# Editing a minibinder against a HicB family antitoxin

We began with an 81-residue minibinder that had no reliably predicted way of sitting on its target, a HicB family antitoxin from a type II toxin-antitoxin system of Burkholderiales. Every structure here was computed, and every effect on binding was judged from a model's assessment of the interface, with nothing measured.

Target sequence: MLSYPISLTPDDNGTLLVTFPDVPEAITVGDDEEDAKVQALDALEAAFEIYFAEKRSIPMPSKAKRGQSVVTLPALVTAKVLLADEMLRQNVRKAELARRLSVNQVQVDRLLNFGHSSKIEMVESAFAVLGKRLDVRAV

Starting binder: MFAFRSPEEKEELIKIAEEFAEKYKGDKNFKKDFKKKVESRLKEFGYGKRMQNNLYPVLLHEIRQRAKENPLLKELIKKID

Predicted starting complex, target first:
């Protein structure tokens, strides 16, 4: 699971600006700390779409410093980030991935939509055709 | 703070905010019409709906900071907040 440090900055109207030391493109506002964490996940997913579309490596999180809050990616989002990183590392584009999986482009678009609820079996298959195996642990 | 792909996009939106505060004569729909104007420009910049939803409140945050020294933005934020 990937956990990104966040900075929460109060605004004059009582809302919180959310910024990410590791992901400059990710930015949002929450009504309070609880809402800020919900909005933070959405902002990260949106930023990751930009990184992937631009063929840029998604930044990995730094270790949180004392006093920093974190947002932990859900397991599925984490798996999709790792998949996107592996595709970039191997120079495998969406069309080639669709060919290896014997699926249409739309299914690959959904797989690399970080907010889409893809099935875990599809993620496992994608790693398999890249020569990788997804390892899952309960901690 | 780099929410936008370029500083030029942010400055254009600030200019739109200033113009809206100066020239917009509606009273009841000010907030709704301003949001629509910003979202339309964000769409023209190439941002999808998800990113528009994220960036709009960030723009408002920037406007509040600049309102401390900009009377047009101060007037605008009074109508939004």
């Amino acid at each position: 699971m990937l956990s990104y440090p966040i900075s929460l900055t109060p605004d004059d109207n009582g809302t919180l600006l959310v910024t990410f030391p590791d992901v400059p493109e990710a930015i949002t506002v929450g009504d309070d700390e609880e809402d800020a964490k919900v909005q933070a996940l959405d902002a990260l997913e949106a930023a990751f779409e930009i990184y992937f579309a631009e063929k840029r490596s998604i930044p990995m999180p730094s270790k949180a410093k004392r006093g920093q809050s974190v947002v932990t990616l859900p397991a599925l989002v984490t798996a999709k980030v790792l998949l996107a990183d592996e595709m970039l590392r191997q120079n495998v584009r969406k069309a080639e991935l669709a060919r290896r999986l014997s699926v249409n482009q739309v299914q690959v678009d959904r797989l690399l939509n970080f907010g889409h609820s893809s099935k875990i079996e599809m993620v496992e298959s994608a790693f398999a055709v890249l020569g990788k195996r997804l390892d899952v642990r309960a901690v | 703070m780099f929410a936008f792909r370029s500083p030029e996009e942010k400055e254009e939106l600030i200019k739109i905010a200033e113009e809206f505060a100066e020239k917009y004569k509606g009273d009841k729909n000010f907030k709704k019409d301003f949001k629509k104007k910003v979202e339309s420009r964000l769409k023209e910049f190439g941002y999808g709906k998800r990113m528009q939803n994220n960036l709009y409140p960030v723009l408002l945050h920037e406007i509040r900071q600049r309102a401390k020294e900009n009377p047009l933005l101060k007037e605008l934020i009074k109508k939004i907040d």

Each variant was made from, and compared with, the best design up to that point, which we call the parent sequence. All edits were in the binder.

## 1. p.Asn54His

With p.Asn54His, in the binder's third helix, computed binding went up sharply. The binder now had a well-defined position. Its His54 hydrogen-bonded to target Thr28, Asp42 and the backbone of Ala43, and rested against all three as well as Gln39.

Target Thr28 lay on a strand and the others on a helix, so one side chain linked two structural elements. Histidine's compact ring can both donate and accept hydrogen bonds, which plausibly suited this junction. The variant became the parent sequence.

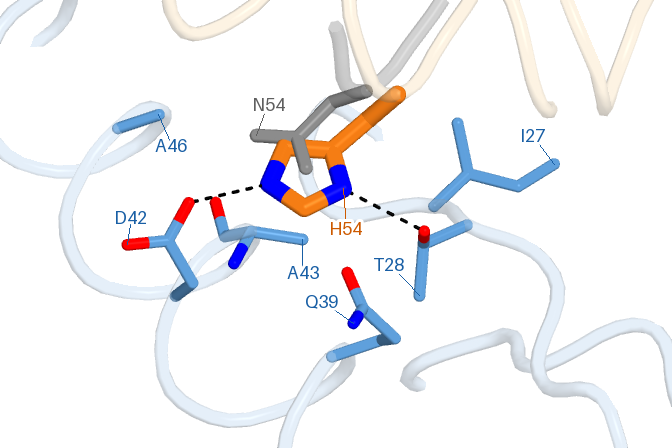
The p.Asn54His edit, with the old side chain in gray, the new one in orange, and target residues including Thr28, Gln39, Asp42 and Ala43 in blue. Throughout, dashed lines are the polar contacts of just the one model drawn; the text counts only contacts that most of the models share.

## 2. p.Met51Gln/p.Gln65Met/p.Lys68Glu

The combination p.Met51Gln/p.Gln65Met/p.Lys68Glu, all in helix 3, was predicted to impair binding. Binder Met51 had covered target Ala46 and Ala47, whereas glutamine leaned on Ile50 instead. Binder positions 65 and 68 lost faint contacts with target Asp11 and Asp12, respectively.

A polar amide may have suited the nonpolar patch poorly, and a glutamate may have been unwelcome near aspartates, but these effects could not be separated. None of the edits was kept.

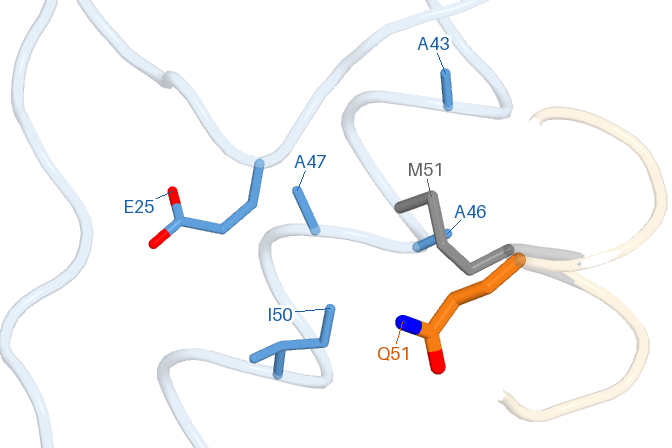
The p.Met51Gln edit, with target Ala46, Ala47 and Ile50.

## 3. p.Met1Val/p.Met51Val/p.Arg64Tyr

Computed binding went down steeply with p.Met1Val/p.Met51Val/p.Arg64Tyr. In helix 3, binder Tyr64 still lay against target Asn13 but lacked arginine's salt bridge to Asp11. The short binder Val51 only grazed target Ala46 and Ile50, and the binder's first residue lost a marginal contact with target Glu25.

Losing a charge pair together with some nonpolar packing was a likely cause, and the parent sequence stayed as it was.

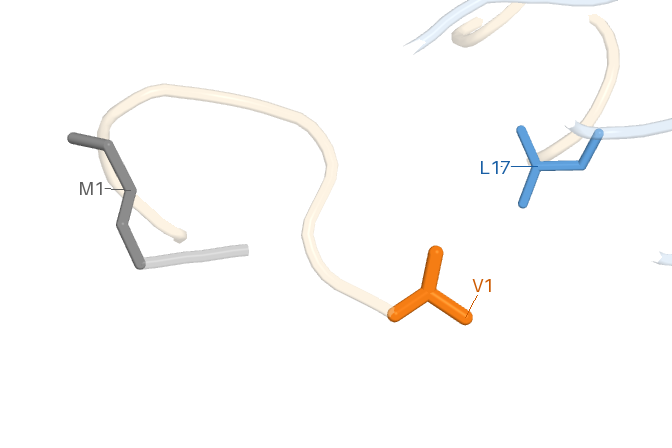
The p.Met1Val edit, with the old binder superimposed on the new pose and target Leu17 drawn.

## 4. p.Phe4Tyr/p.Asp27Asn/p.Gly48Ser

Three loop edits, p.Phe4Tyr/p.Asp27Asn/p.Gly48Ser, were favored by the calculation. They added a hydroxyl to an aromatic ring, removed a negative charge and replaced a flexible glycine.

None of these positions touched the target consistently, before or after, so the contacts did not explain the gain or single out an edit. All three joined His54 in the new parent sequence.

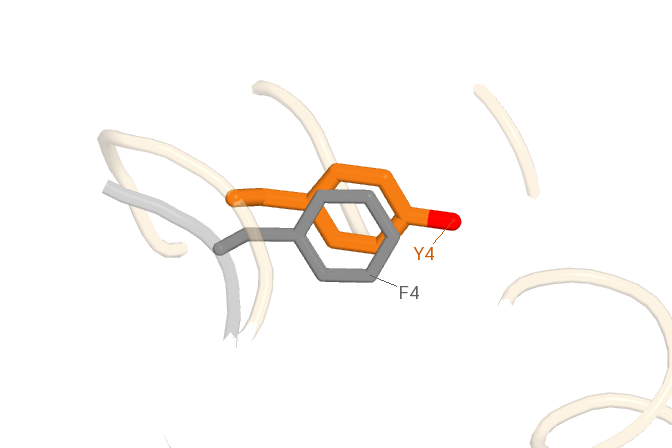
The p.Phe4Tyr edit, with no target residue near enough to be drawn.

## 5. p.Asn53Lys

The helix 3 edit p.Asn53Lys left computed binding essentially unchanged. Where asparagine had made no lasting contact, lysine formed a salt bridge with target Asp42, and another appeared between binder Lys68 and target Asp12.

Why did that buy nothing? Exposed charge pairs often barely repay the cost of displacing water, and target Asp42 already had partners in binder Arg50 and His54. Either could have limited the benefit. The edit was not adopted.

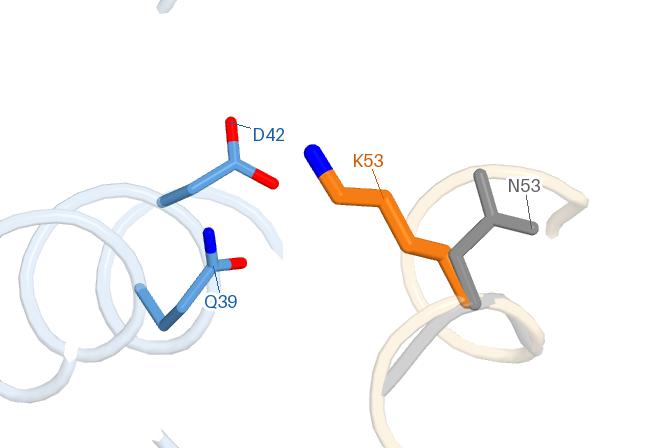
The p.Asn53Lys edit, with target Gln39 and Asp42.

## 6. p.Lys32Glu/p.Asn53Lys/p.Arg66Glu

The set p.Lys32Glu/p.Asn53Lys/p.Arg66Glu was predicted to be harmless, though no improvement. Binder Lys53 again paired with target Asp42. The charge reversals, at position 32 in helix 2 and position 66 in helix 3, involved no persistent target contact in either form.

Compared with the lysine alone, this suggested that negative charge was tolerated away from the interface. The parent sequence was retained.

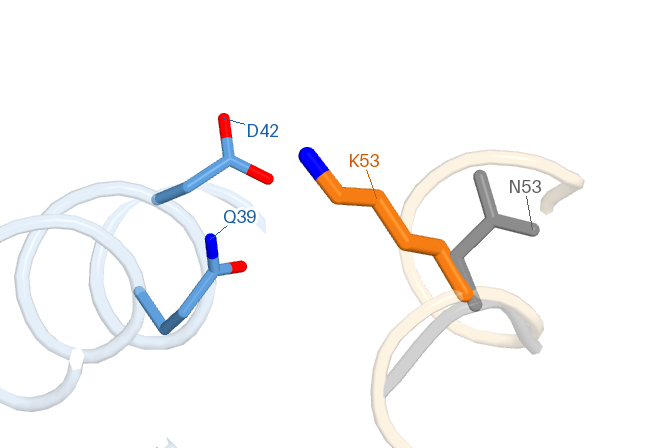
The p.Asn53Lys edit within this combination, beside target Gln39 and Asp42.

## 7. p.Pro57Tyr

The variant p.Pro57Tyr underperformed in silico and was set aside. Both proline and tyrosine sat against target Val29 from helix 3, and binder Lys68 even gained a salt bridge to target Asp12, so the contacts offered no clear explanation. Perhaps the large ring fitted less comfortably against the strand, or proline gave the helix a useful local shape.

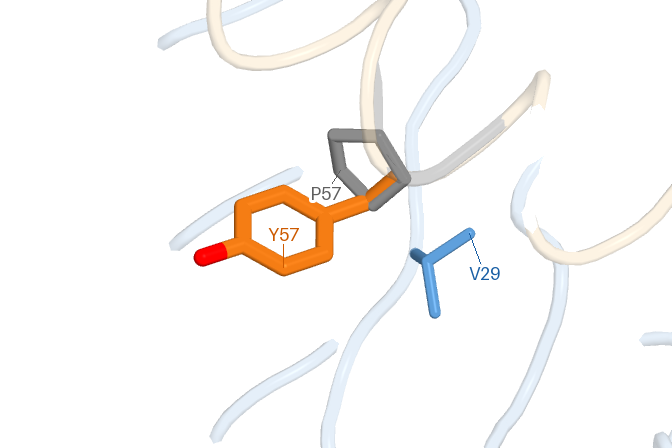
The p.Pro57Tyr edit, with target Val29.

## 8. p.Val58Met

One residue further along, p.Val58Met was predicted to be very harmful. Valine had nestled against target Leu17, Ile27 and Thr28. Methionine kept only Ile27, which binder Ala3 now also reached.

Both side chains are hydrophobic, so the difference was probably shape: short, branched valine seemed to fill this spot as a long, flexible chain could not. Valine stayed.

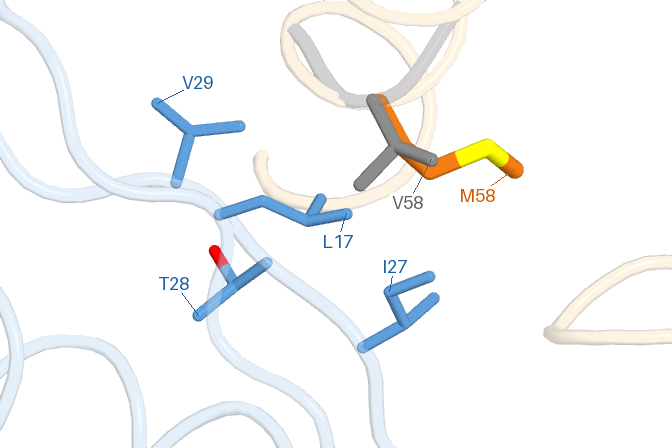
The p.Val58Met edit, with target Leu17, Ile27, Thr28 and Val29.

## 9. p.Leu60Gly

Computed binding held about level with p.Leu60Gly. Although this position belonged to helix 3, neither residue engaged the target steadily, which presumably explained why an entire side chain could go. Glycine generally destabilizes helices, however, so the result was no assurance about folding. The edit was not carried forward.

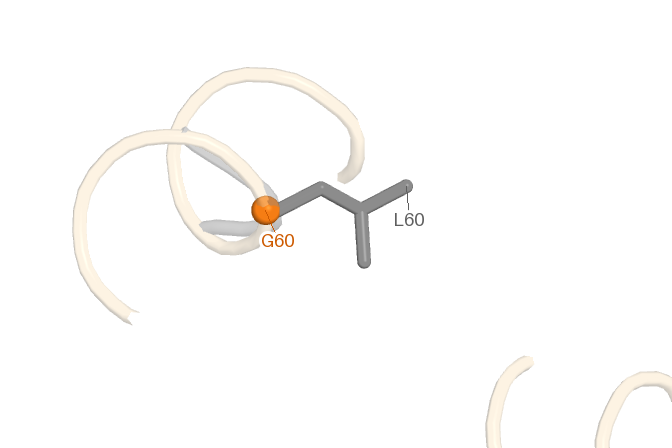
The p.Leu60Gly edit, with no target residue close enough to show.

## 10. p.Phe2Lys/p.His54Gln/p.Arg66Lys

The calculation strongly disfavored p.Phe2Lys/p.His54Gln/p.Arg66Lys. Binder Gln54 touched only target Ala43 and made none of histidine's hydrogen bonds. Nearby, binder Met51 lost target Ala46, and binder Val58 lost target Leu17. Position 66 remained out of contact.

There were gains too: binder Lys2 settled against target Pro24, binder Met1 and Ala3 against target Ile27, and binder Arg50 hydrogen-bonded to the backbone of target Asp42. These apparently could not replace the histidine network, the likeliest source of the drop. The variant was discarded.

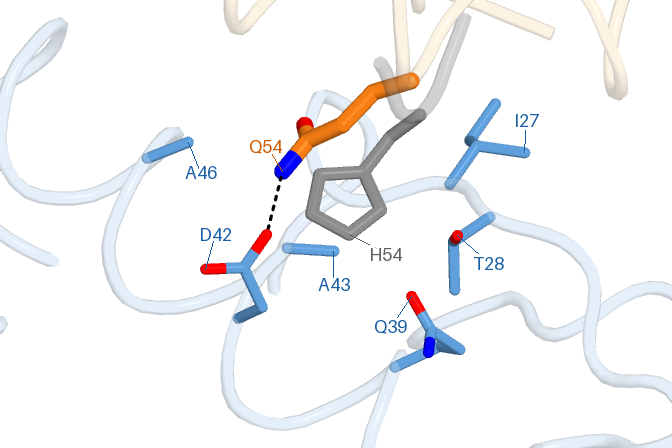
The p.His54Gln edit, with target Thr28, Gln39, Asp42 and Ala43.

## 11. p.Met51Leu

On its own, p.Met51Leu was predicted to be roughly neutral. Leucine lay against target Ile50 in place of Ala46 and Ala47. Binder Ala3 picked up target Glu25 and Ile27, and binder Arg50 gained a hydrogen bond to the target backbone at Asp42, while binder His54 lost its own at Ala43.

Methionine's exact contacts therefore seemed replaceable, at least by another sizeable hydrophobic residue. With no gain, the parent sequence kept Met51.

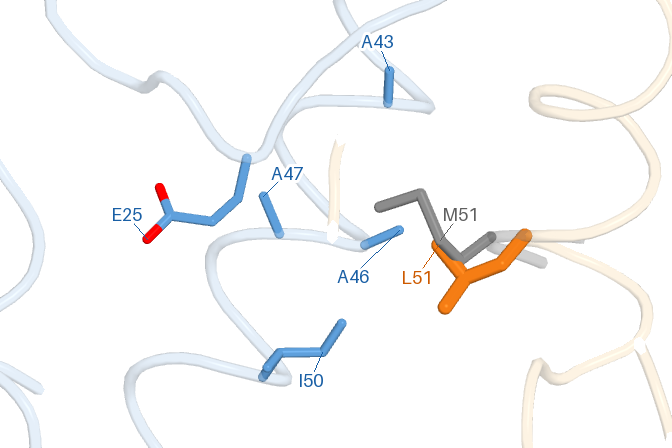
The p.Met51Leu edit, with target Ala43, Ala46, Ala47 and Ile50.

## 12. p.Phe2Lys/p.Ala3Gly/p.His54Asn

With p.Phe2Lys/p.Ala3Gly/p.His54Asn, computed binding went down. The restored asparagine hydrogen-bonded to target Thr28 and Asp42, but no longer packed against Gln39 or Asp42, and missed the backbone bond to Ala43. In the binder's opening loop, Lys2 met target Thr19 and Gly3 made a main-chain hydrogen bond with target Pro24.

Asparagine thus appeared to do part of histidine's job. The starting design had found no settled position with this same residue, so the surrounding sequence presumably mattered too. These edits were dropped.

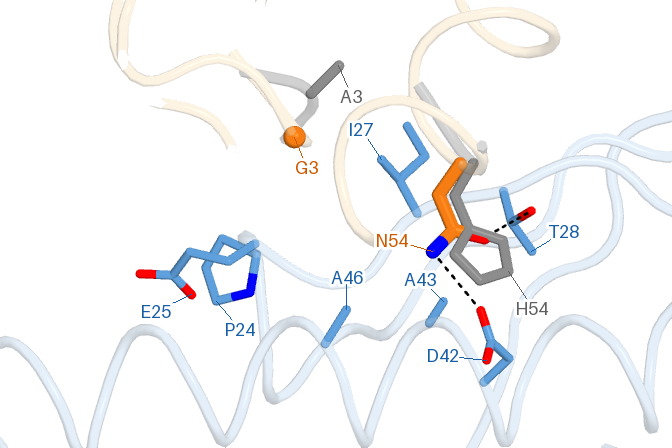
The p.His54Asn and p.Ala3Gly edits, with target Pro24, Thr28, Asp42 and Ala43.

## 13. p.Arg50Leu/p.His54Glu/p.Arg64His

The variant p.Arg50Leu/p.His54Glu/p.Arg64His underperformed severely in silico, and the binder could no longer be placed with confidence. In the parent sequence, Arg50 had formed salt bridges with target Asp42, Glu45 and Glu49, and Arg64 with target Asp11.

The edits removed both positive charges and put a negative one where histidine had bonded to target Asp42. A charge mismatch with this acidic surface was a reasonable inference. Nothing was carried forward.

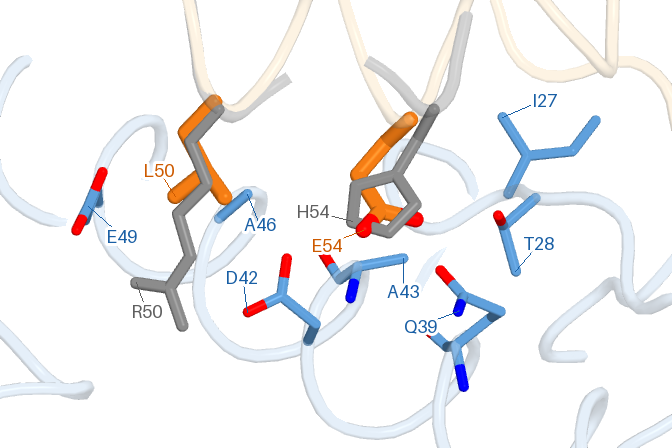
The p.Arg50Leu and p.His54Glu edits, with the variant overlaid on the earlier design's pose near target Thr28, Asp42, Ala46 and Glu49.

## 14. p.Ala3Lys/p.Arg50Leu/p.Arg64His

The set p.Ala3Lys/p.Arg50Leu/p.Arg64His was predicted to impair binding greatly and was rejected. No dependable arrangement emerged, even with binder His54 present.

Binder Ala3 had made no regular contact, so suspicion fell mainly on the two lost arginines and their salt bridges, although the new lysine could not be cleared. Histidine evidently needed support from other positions.

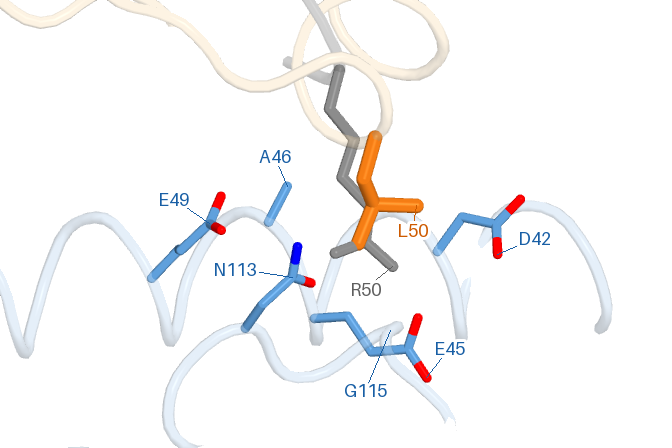
The p.Arg50Leu edit, with target Asp42, Glu45, Ala46 and Glu49.

## 15. p.Met1Asp/p.Arg50Lys/p.His54Arg

Computed binding went down a long way with p.Met1Asp/p.Arg50Lys/p.His54Arg. Binder Lys50 kept the salt bridge to target Asp42 but not those to Glu45 and Glu49. Binder Arg54 also paired with Asp42 and lay against target Thr28 and Ala43, without histidine's hydrogen bonds. The binder shifted: its Met51 left target Ala46, and its Ala3 reached target Ile27, which its first residue had stopped brushing.

Positive charge alone seemed insufficient, with side-chain geometry probably counting as well. The parent sequence stood.

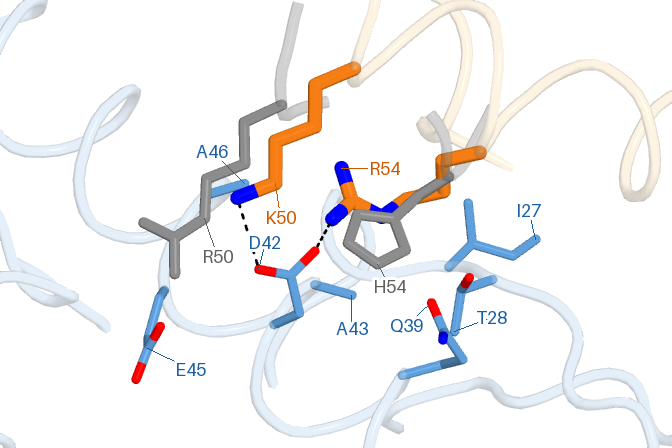
The p.His54Arg and p.Arg50Lys edits, with target Thr28, Asp42, Ala43 and Glu45.

## 16. p.Phe2Pro

The loop edit p.Phe2Pro made little difference to computed binding and was not kept. Phenylalanine had only skimmed target Pro24 and Glu25, and proline made no consistent contact. Those glancing interactions probably contributed little.

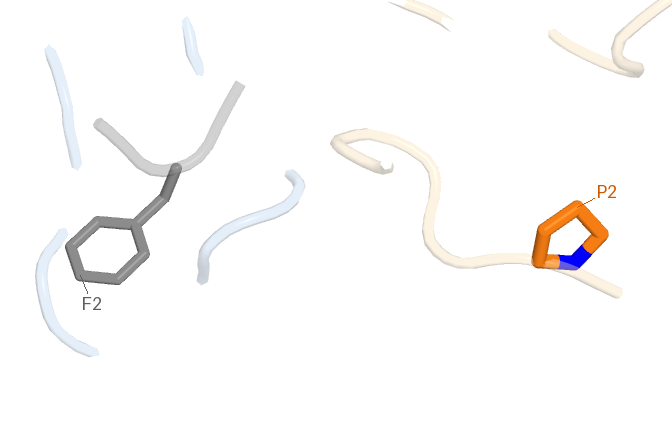
The p.Phe2Pro edit, with the old binder superimposed on the new pose and no target residue near enough to appear.

## 17. p.His54Trp

The single edit p.His54Trp was heavily disfavored by the calculation, leaving the binder without a trustworthy placement. Here the effect belonged to position 54 alone.

Tryptophan is much larger than histidine and lacks its acceptor nitrogen, so it probably could neither fit among target Thr28, Asp42 and Ala43 nor reproduce the hydrogen bonds. Histidine was retained.

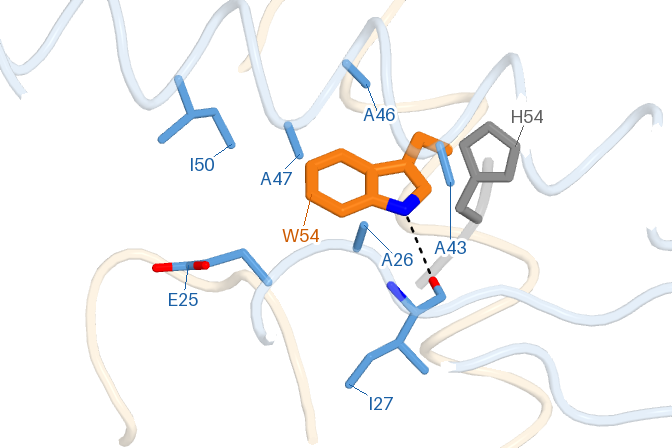
The p.His54Trp edit, with target Ile27, Ala43, Ala46 and Ala47.

## 18. p.Arg50Lys/p.Pro57Ile/p.His61Tyr

The helix 3 edits p.Arg50Lys/p.Pro57Ile/p.His61Tyr were predicted to be highly harmful, and gave no reliable docking position. In the parent sequence, Arg50 had engaged the target's acidic helix and Pro57 had met target Val29, while His61 had hydrogen-bonded to target Asp11 and rested on Leu17.

Three parts of the interface changed at once, and any of them might have been responsible. The variant was not adopted.

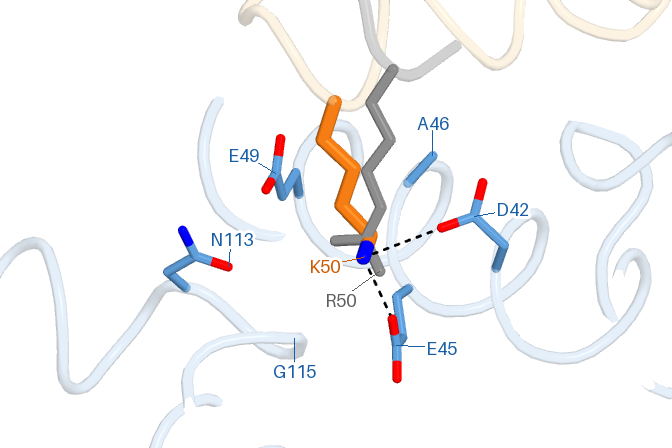
The p.Arg50Lys edit, with target Asp42, Glu45, Ala46 and Glu49.

## The resulting design and what the predictions favored

The best design was variant 4, carrying p.Phe4Tyr/p.Asp27Asn/p.Gly48Ser/p.Asn54His. It far outperformed the start in silico, and its interface was predicted with confidence.

Final sequence: MFAYRSPEEKEELIKIAEEFAEKYKGNKNFKKDFKKKVESRLKEFGYSKRMQNHLYPVLLHEIRQRAKENPLLKELIKKID

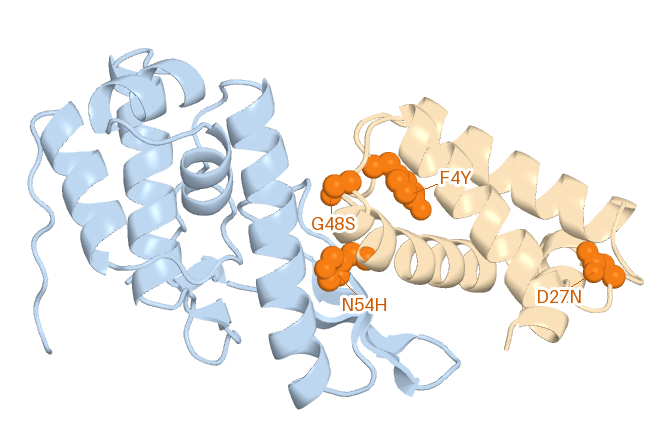
The whole final complex, with the target in pale blue, the binder in pale orange and the side chains that differ from the start as orange spheres.

The predictions favored one binder helix lying across the target's helix and strands, with histidine at position 54 linking target Thr28 to Asp42 and Ala43. They also favored designs that kept an arginine on either side, Arg50 for target Asp42, Glu45 and Glu49, and Arg64 for target Asp11. Binder His61 and Gln65 added hydrogen bonds to that same aspartate. These four positions were only edited in combinations, so their individual worth remained uncertain. Binder Arg5, paired with target Glu54 but close to the like-charged target Arg56, was never varied.

Between the arginines, the calculation preferred nonpolar residues of particular shapes: valine at 58 against target Leu17, Ile27 and Thr28, proline at 57 against target Val29, and methionine or leucine at 51 on the target patch of Ala46, Ala47 and Ile50.

The changes to avoid, by these predictions, were replacing His54, adding bulk at 57 or 58, and giving up the flanking arginines. An extra salt bridge from position 53 brought no computed benefit, while the edits tolerated at positions 2, 32, 60 and 66 suggested more freedom away from the contact face.